Client: The target is a DUF4259 domain-containing protein: MGAWSSGPFDNDDAVDFLMALENVPSWETVRAIFDAVLSHGDYVELPDGARAYAAAALVTVATGNSDISAQDIYMTLDAMGPPPEGLVTVAKRALRQITRGDSEIRELFLDSGSYNNWLDTVAAVDAALNP

The starting minibinder is: SRRERKRAVRLFLATEEGQRYAERRMAELYEENKEELAREYYSKYSGERAERYIFRALKKMVKEELLAALAQ

This is the structural model for those sequences.
Amino acid sequence: MGAWSSGPFDNDDAVDFLMALENVPSWETVRAIFDAVLSHGDYVELPDGARAYAAAALVTVATGNSDISAQDIYMTLDAMGPPPEGLVTVAKRALRQITRGDSEIRELFLDSGSYNNWLDTVAAVDAALNP
Amino acid sequence: SRRERKRAVRLFLATEEGQRYAERRMAELYEENKEELAREYYSKYSGERAERYIFRALKKMVKEELLAALAQ
């Protein structure tokens, strides 16, 4: 178990998310991940924050604005069709919540010393959501 | 508090000592549970995927053990 890398697909929760999505391809699953982050009032726990980070990056892959090395996910994305309207908006709100609000993923990157690198990567994902 | 215990476990597991502990403990837990893990994961997934999920399950087991120890 190494230190967390700051990329959106570099953590175990992200891997679990991608695997779950391959089993049940659905934009509803992706939307629910963002909704879980946005519905938390006080504190976003690490699995929710990490999945939202990965899910936002996946939306950028689905819209052709980013790439991912996991080839199986492209077949899954093709089966899902284009992201529904409004998903980009909720994705950006979820990213704002995990970076500006009280979240365990934020604490993880503050504690590890990778906070600034993580913020730069989140900013890149945010920009790719609506270039 | 639960939040504080989770942070403590996360910080420990990020250290070199914590990583060595986790690797050793995961190997022990694998040997203790390998028949159950094989039944659960190799019945559902191909070999490489099953091994990845088993690794994730073992990581979760170590985290839960540490959280339980701190709750006492």
């Amino acid at each position: 178990m190494g230190a967390w890398s700051s990329g959106p697909f570099d953590n175990d929760d992200a891997v679990d998310f991608l695997m779950a999505l391959e089993n049940v391809p659905s934009w509803e699953t992706v939307r629910a991940i963002f909704d879980a982050v946005l519905s938390h009032g006080d504190y976003v726990e690490l699995p929710d924050g990490a999945r939202a980070y990965a899910a936002a990056a996946l939306v950028t892959v689905a819209t052709g604005n980013s790439d991912i090395s996991a080839q199986d996910i492209y077949m899954t994305l093709d089966a899902m069709g284009p992201p529904p309207e409004g998903l980009v908006t909720v994705a950006k709100r979820a990213l704002r919540q995990i970076t500006r609000g009280d979240s365990e993923i934020r604490e993880l990157f503050l504690d590890s010393g990778s906070y600034n690198n993580w913020l730069d990567t989140v900013a890149a994902v945010d920009a790719a959501l609506n270039p | 508090s639960r939040r504080e215990r989770k942070r403590a476990v996360r910080l420990f597991l990020a250290t070199e000592e914590g990583q060595r502990y986790a690797e050793r403990r995961m190997a022990e837990l694998y040997e203790e549970n390998k028949e159950e893990l094989a039944r659960e994961y190799y019945s559902k997934y191909s070999g490489e995927r099953a091994e990845r999920y088993i690794f994730r399950a073992l990581k979760k087991m170590v985290k839960e053990e540490l959280l339980a120890a701190l709750a006492q």

Consultant: Every structure and outcome here comes from a computer prediction of the interface, not from measurement.

Client: What does mutating the binder's Lys6 to Arg, in helix 1, do?

Consultant: Computed binding goes up sharply. The starting design has no reliable placement on the target, whereas Arg6 lies against the target's Glu45 and Glu104, forming salt bridges with both. Arginine's broad charged tip probably spans these acids better than lysine's. The mutation is kept.

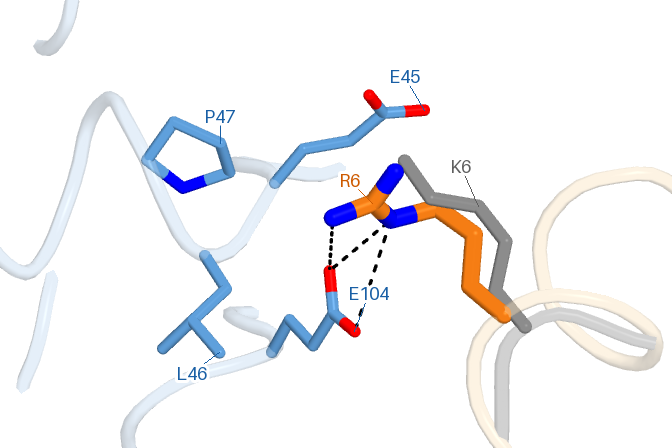
Lys6 to Arg, with the old side chain gray, the new one orange, and target residues, including Glu45 and Glu104, blue. Here and below, any dashes link polar atoms that lie close in one sampled model; a bond that most other predictions lack is treated as absent in the text.

Client: And Arg10 to Lys with Tyr53 to Trp?

Consultant: Computed binding falls far below the best design so far, and the docking becomes uncertain. In helix 1, Arg10 had paired with the target's Glu104, Glu107 and Asp111; in helix 3, Tyr53 had rested on its Val15 and Met19. Lysine may cover that acidic cluster poorly, but either mutation could be responsible.

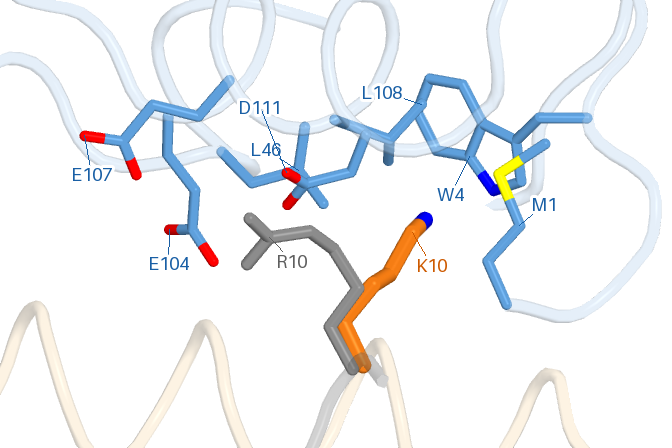
Arg10 to Lys, overlaid on the earlier pose, with target Glu104, Glu107 and Asp111.

Client: What about Arg3 to Val, Thr15 to Tyr and Gln19 to Ser?

Consultant: Computed binding drops steeply, leaving no trustworthy pose. Valine cannot replace Arg3's salt bridges from helix 1 to the target's Asp102 and Glu107. That seems the likeliest cause, since loop residue Thr15 had no stable contact and Gln19, in helix 2, only grazed the target.

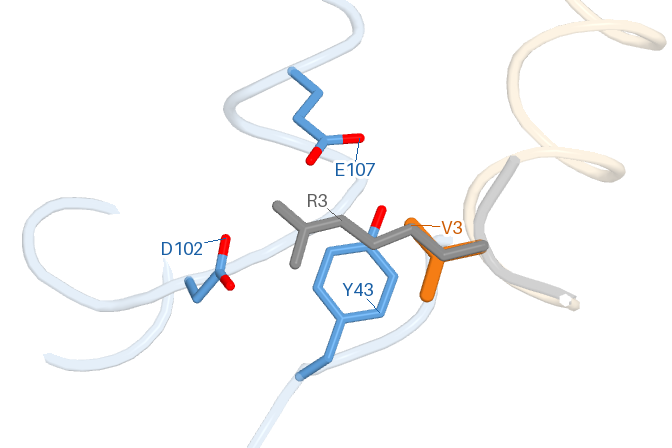
Arg3 to Val, overlaid on the earlier pose, with target Tyr43, Asp102 and Glu107.

Client: How about Arg3 to Lys with Gln19 to Arg?

Consultant: Computed binding goes down. Lys3 still meets the target's Tyr43 and Asp102 but misses Glu107, perhaps through shorter reach. Arg19 only brushes the target's Gly2. Salt bridges also change elsewhere, so the cause isn't isolated.

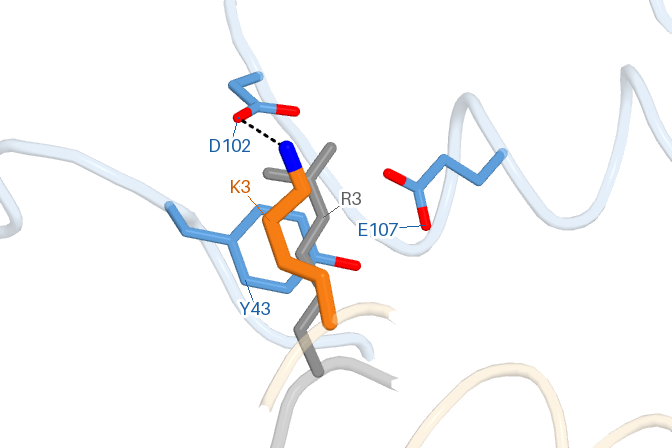
Arg3 to Lys, with target Tyr43, Asp102 and Glu107.

Client: And Arg3 to Asn alone?

Consultant: Computed binding goes down a long way, with no dependable placement. This mutant shows that Arg3 itself matters. Short, neutral asparagine gives up the salt bridges and probably the packing against the target's Tyr43.

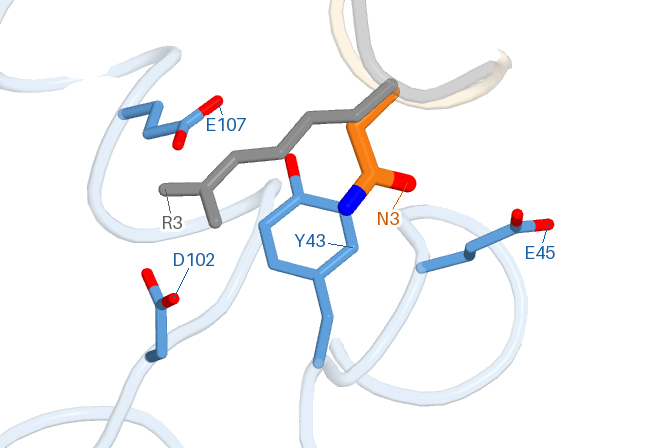
Arg3 to Asn, overlaid on the earlier pose, with target Tyr43, Asp102 and Glu107.

Client: What happens with Arg6 to Lys and Lys59 to Glu?

Consultant: The pair lowers computed binding. Lys6 keeps arginine's salt bridges but not its packing. In helix 3, Glu59 puts a negative charge beside the target's Asp12, formerly Lys59's salt-bridge partner. Both may contribute.

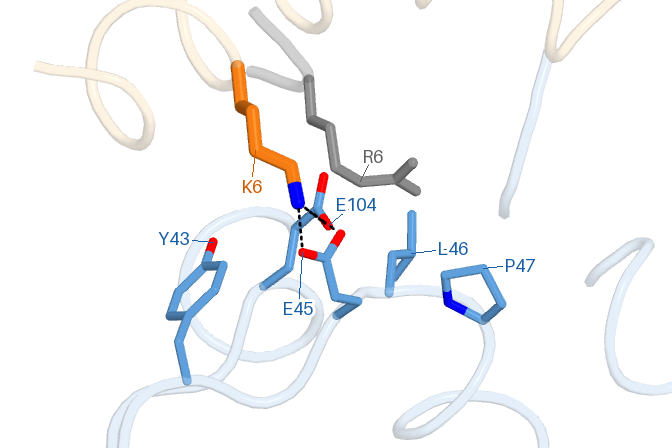
Arg6 to Lys, with target Tyr43, Glu45 and Glu104.

Client: And Arg6 to Lys with Lys59 to Tyr?

Consultant: Computed binding falls heavily, and the binder's position becomes unclear. Arg6 is gone again, and neutral tyrosine cannot form a salt bridge with the target's Asp12. The contacts don't explain why this fares worse than the glutamate mutant.

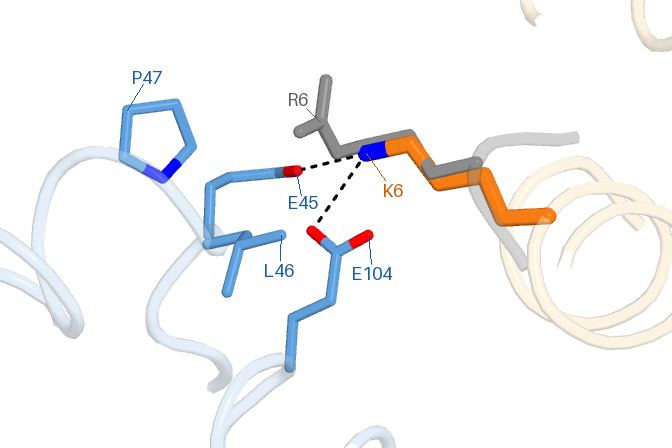
Arg6 to Lys, with target Glu45, Leu46, Pro47 and Glu104.

Client: What of Arg7 to His and Ala14 to Phe, both in helix 1?

Consultant: There is a large drop in computed binding. His7 touches the target's Leu108, replacing Arg7's salt bridge to Asp111. Where Ala14 skimmed the target's Met1 and Gly2, Phe14 lies against its Phe109 and Ser112. The binder shifts, and its Arg2 and Arg3 lose salt bridges too. The new packing apparently cannot compensate.

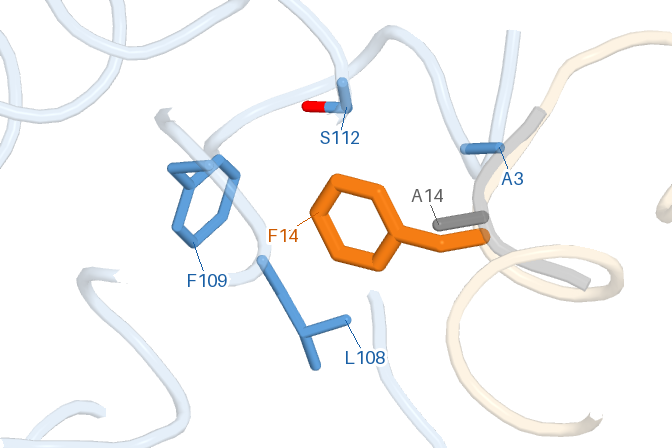
Ala14 to Phe, with the old binder overlaid on the new pose, beside target Leu108, Phe109 and Ser112.

Client: And Arg2 to Asp with Arg3 to Leu?

Consultant: Computed binding plunges, and no clear pose emerges. Near the start of helix 1, Arg2 had paired with the target's Glu45, which aspartate would probably repel. Leucine also removes Arg3's charge, which may be damaging enough alone.

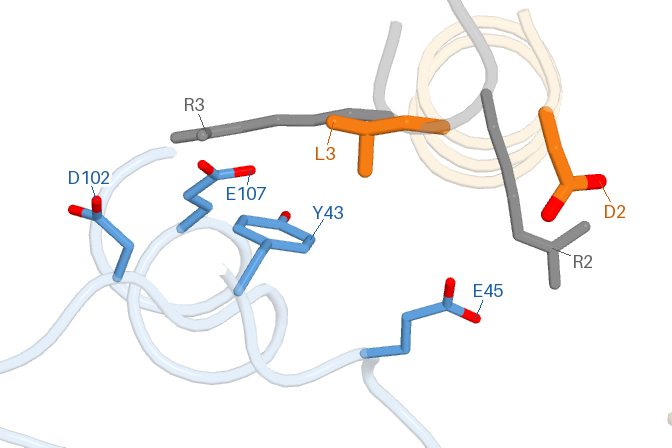
Arg2 to Asp and Arg3 to Leu, with target Tyr43, Glu45, Asp102 and Glu107.

Client: How do Thr15 to Ser and Arg52 to Gly fare?

Consultant: Computed binding goes up, and both are carried forward. Neither position, in a loop and helix 3 respectively, touches the target consistently before or after. The binder's Arg56 even loses its salt bridge to the target's Asp16, so the contacts leave this gain unexplained.

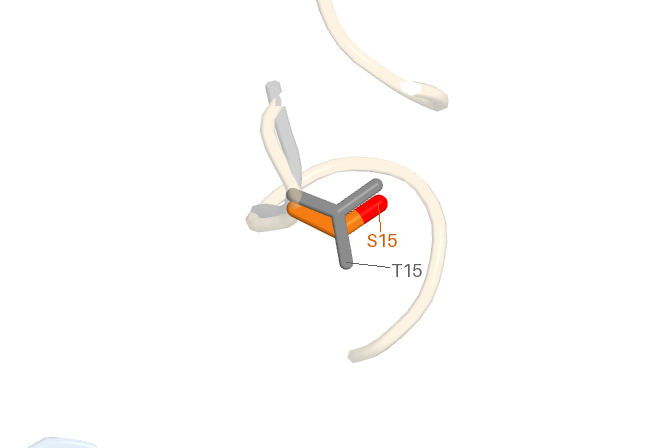
Thr15 to Ser, with no target residue near enough to draw.

Client: What about Tyr45 to Phe and Arg56 to Pro?

Consultant: Computed binding rises, making this the best design so far. Without the hydroxyl, loop residue Phe45 loses a hydrogen bond to the target's Asn23, but stays on Met19 and adds Glu22. In helix 3, Pro56 retains arginine's packing against the target's Asp12 and Val15. The binder's Tyr41 and Tyr53 also gain contacts, so a closer fit here may be the reason.

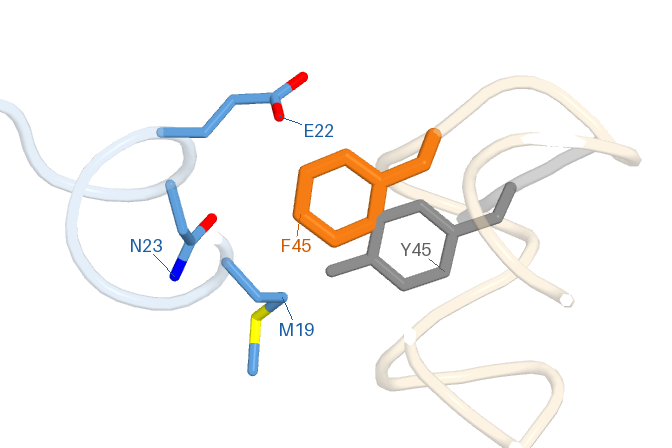
Tyr45 to Phe, with target Met19, Glu22 and Asn23.

Client: And Phe45 to Tyr, Tyr53 to Ala and Pro56 to Arg?

Consultant: Computed binding goes up again, and all three stay. Tyr45 rests on the target's Met19, and Arg56 regains its salt bridge to Asp16. Ala53 hardly reaches the target, giving up tyrosine's packing and its hydrogen bond to Glu22. Since the other two mutations undo the previous mutant, Tyr53 to Ala is the only net change across both gains. Perhaps the smaller side chain lets its neighbours settle: the binder's Arg49 now meets the target's Met19.

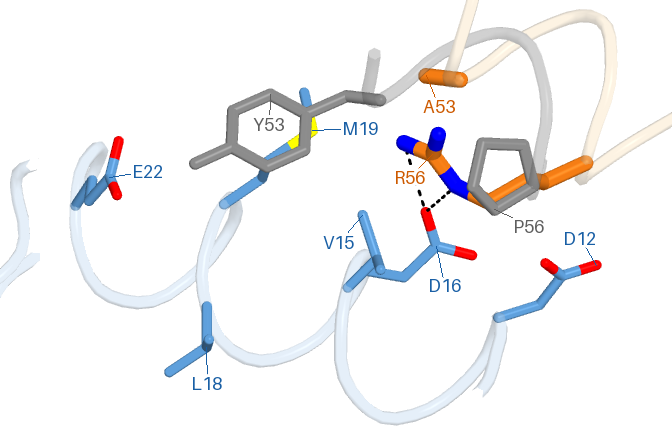
Pro56 to Arg and Tyr53 to Ala, with target Asp12, Val15, Asp16 and Met19.

Client: What do Arg3 to Trp, Arg56 to Tyr and Lys59 to Val do?

Consultant: They send computed binding far down, with no credible docking. Each removes a positive charge, and together they had engaged the target's Asp102, Glu107, Asp16 and Asp12. Uncharged packing seems a poor substitute, though the individual costs are unknown.

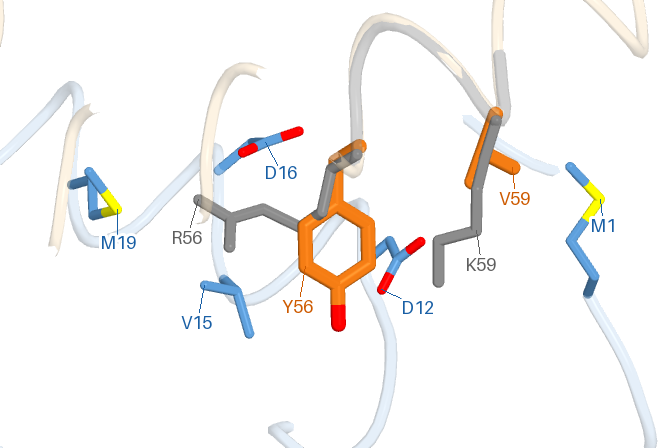
Arg56 to Tyr and Lys59 to Val, overlaid on the earlier pose, with target Met1, Asp12 and Asp16.

Client: And Arg6 to Lys by itself?

Consultant: Computed binding goes down. Lys6 forms the same salt bridges but no longer nestles against the target's Glu45, suggesting that arginine's shape counts alongside its charge.

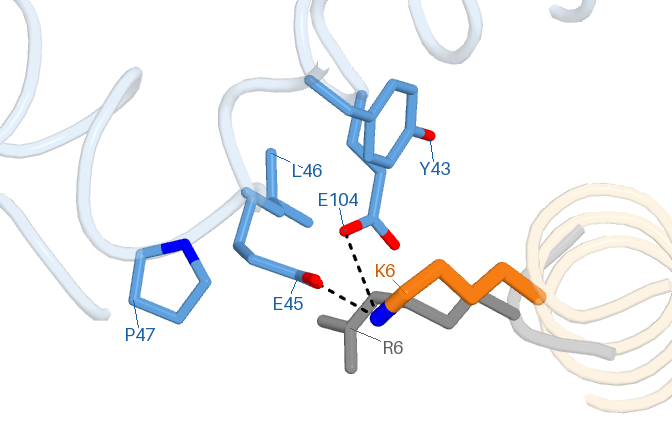
Arg6 to Lys, beside target Glu45 and Glu104.

Client: How about Arg6 to Met with Arg56 to Lys?

Consultant: Computed binding drops sharply, and the pose is no longer reliable. Methionine has no charge to offer the target's Glu45 and Glu104. Lys56 stays positive but may not reproduce arginine's fit across the target's Asp12, Val15 and Asp16.

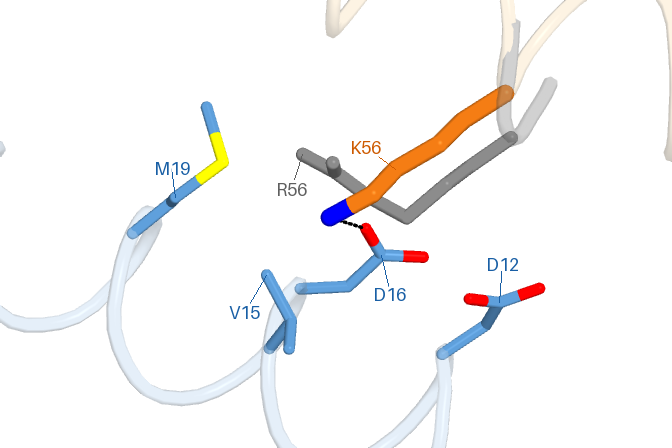
Arg56 to Lys, with target Asp12, Val15, Asp16 and Met19.

Client: And Ala22 to Val, in helix 2?

Consultant: Computed binding is essentially unchanged. Neither side chain makes lasting contact with the target, which probably explains the tolerance. Alanine stays.

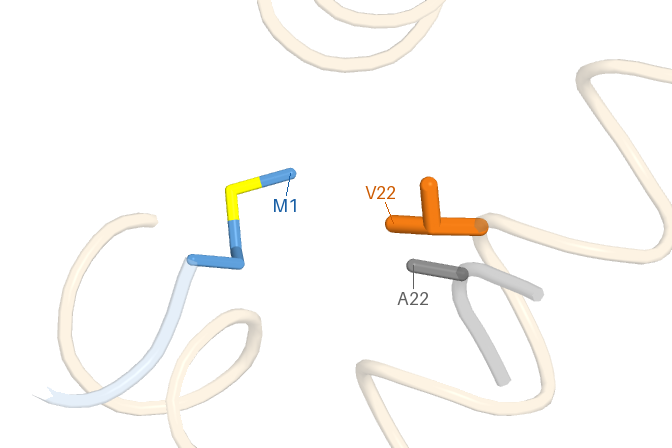
Ala22 to Val, with target Met1.

Client: What about Arg6 to Met with Met26 to Phe?

Consultant: Computed binding declines. Met6 leans on the target's Tyr43 and Glu104, but arginine's salt bridges are gone. That is the likelier cause, as position 26, in helix 2, has no consistent target contact either way.

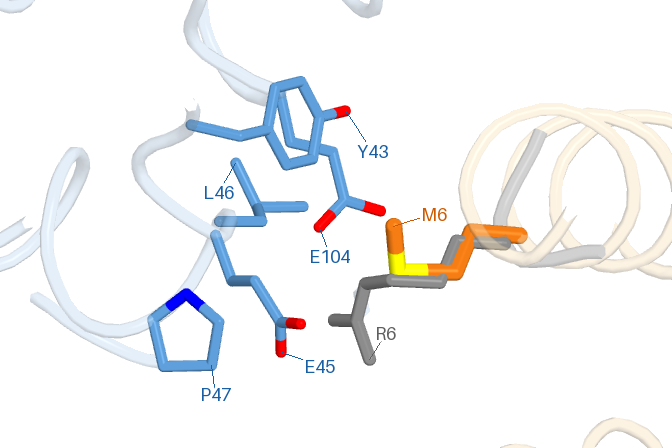
Arg6 to Met, with target Tyr43, Glu45 and Glu104.

Client: Which design comes out best overall?

Consultant: The one carrying Lys6 to Arg, Thr15 to Ser, Arg52 to Gly and Tyr53 to Ala. Its computed binding is far above the start's, and its interface is confidently predicted: SRRERRRAVRLFLASEEGQRYAERRMAELYEENKEELAREYYSKYSGERAEGAIFRALKKMVKEELLAALAQ

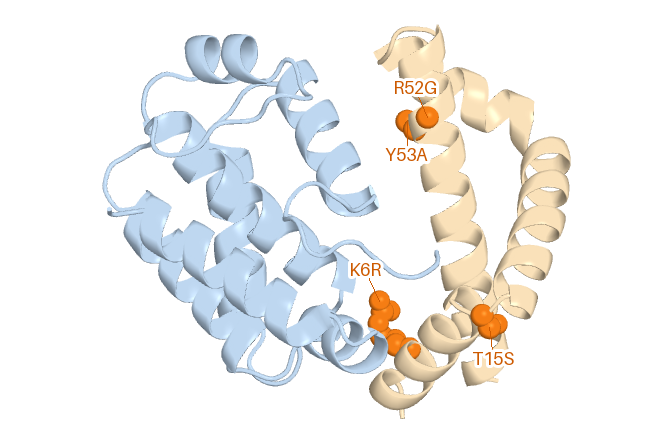
The final complex, with the target pale blue, the binder pale orange, and side chains that differ from the start as orange spheres.

Client: So what does this target want from a binder?

Consultant: The predictions favor long, positive side chains facing two acidic patches. On helix 1, Arg2, Arg3, Arg6, Arg7 and Arg10 engage the target's Glu45, Asp102, Glu104, Glu107 and Asp111. Single mutations support arginine at positions 3 and 6; evidence for the others comes from contacts and combined mutations.

On helix 3, Arg49, Arg56 and Lys59 pair with the target's Glu22, Asp16 and Asp12 respectively, although proline at 56 is accommodated in one combination. The binder's Leu13 and Tyr45 add hydrophobic packing against the target's Met1 and Met19, and small alanine is favored over tyrosine at binder position 53.

The predictions argue against neutralizing or reversing helix 1's charges, trading salt bridges for hydrophobic bulk, or assuming lysine can stand in for arginine.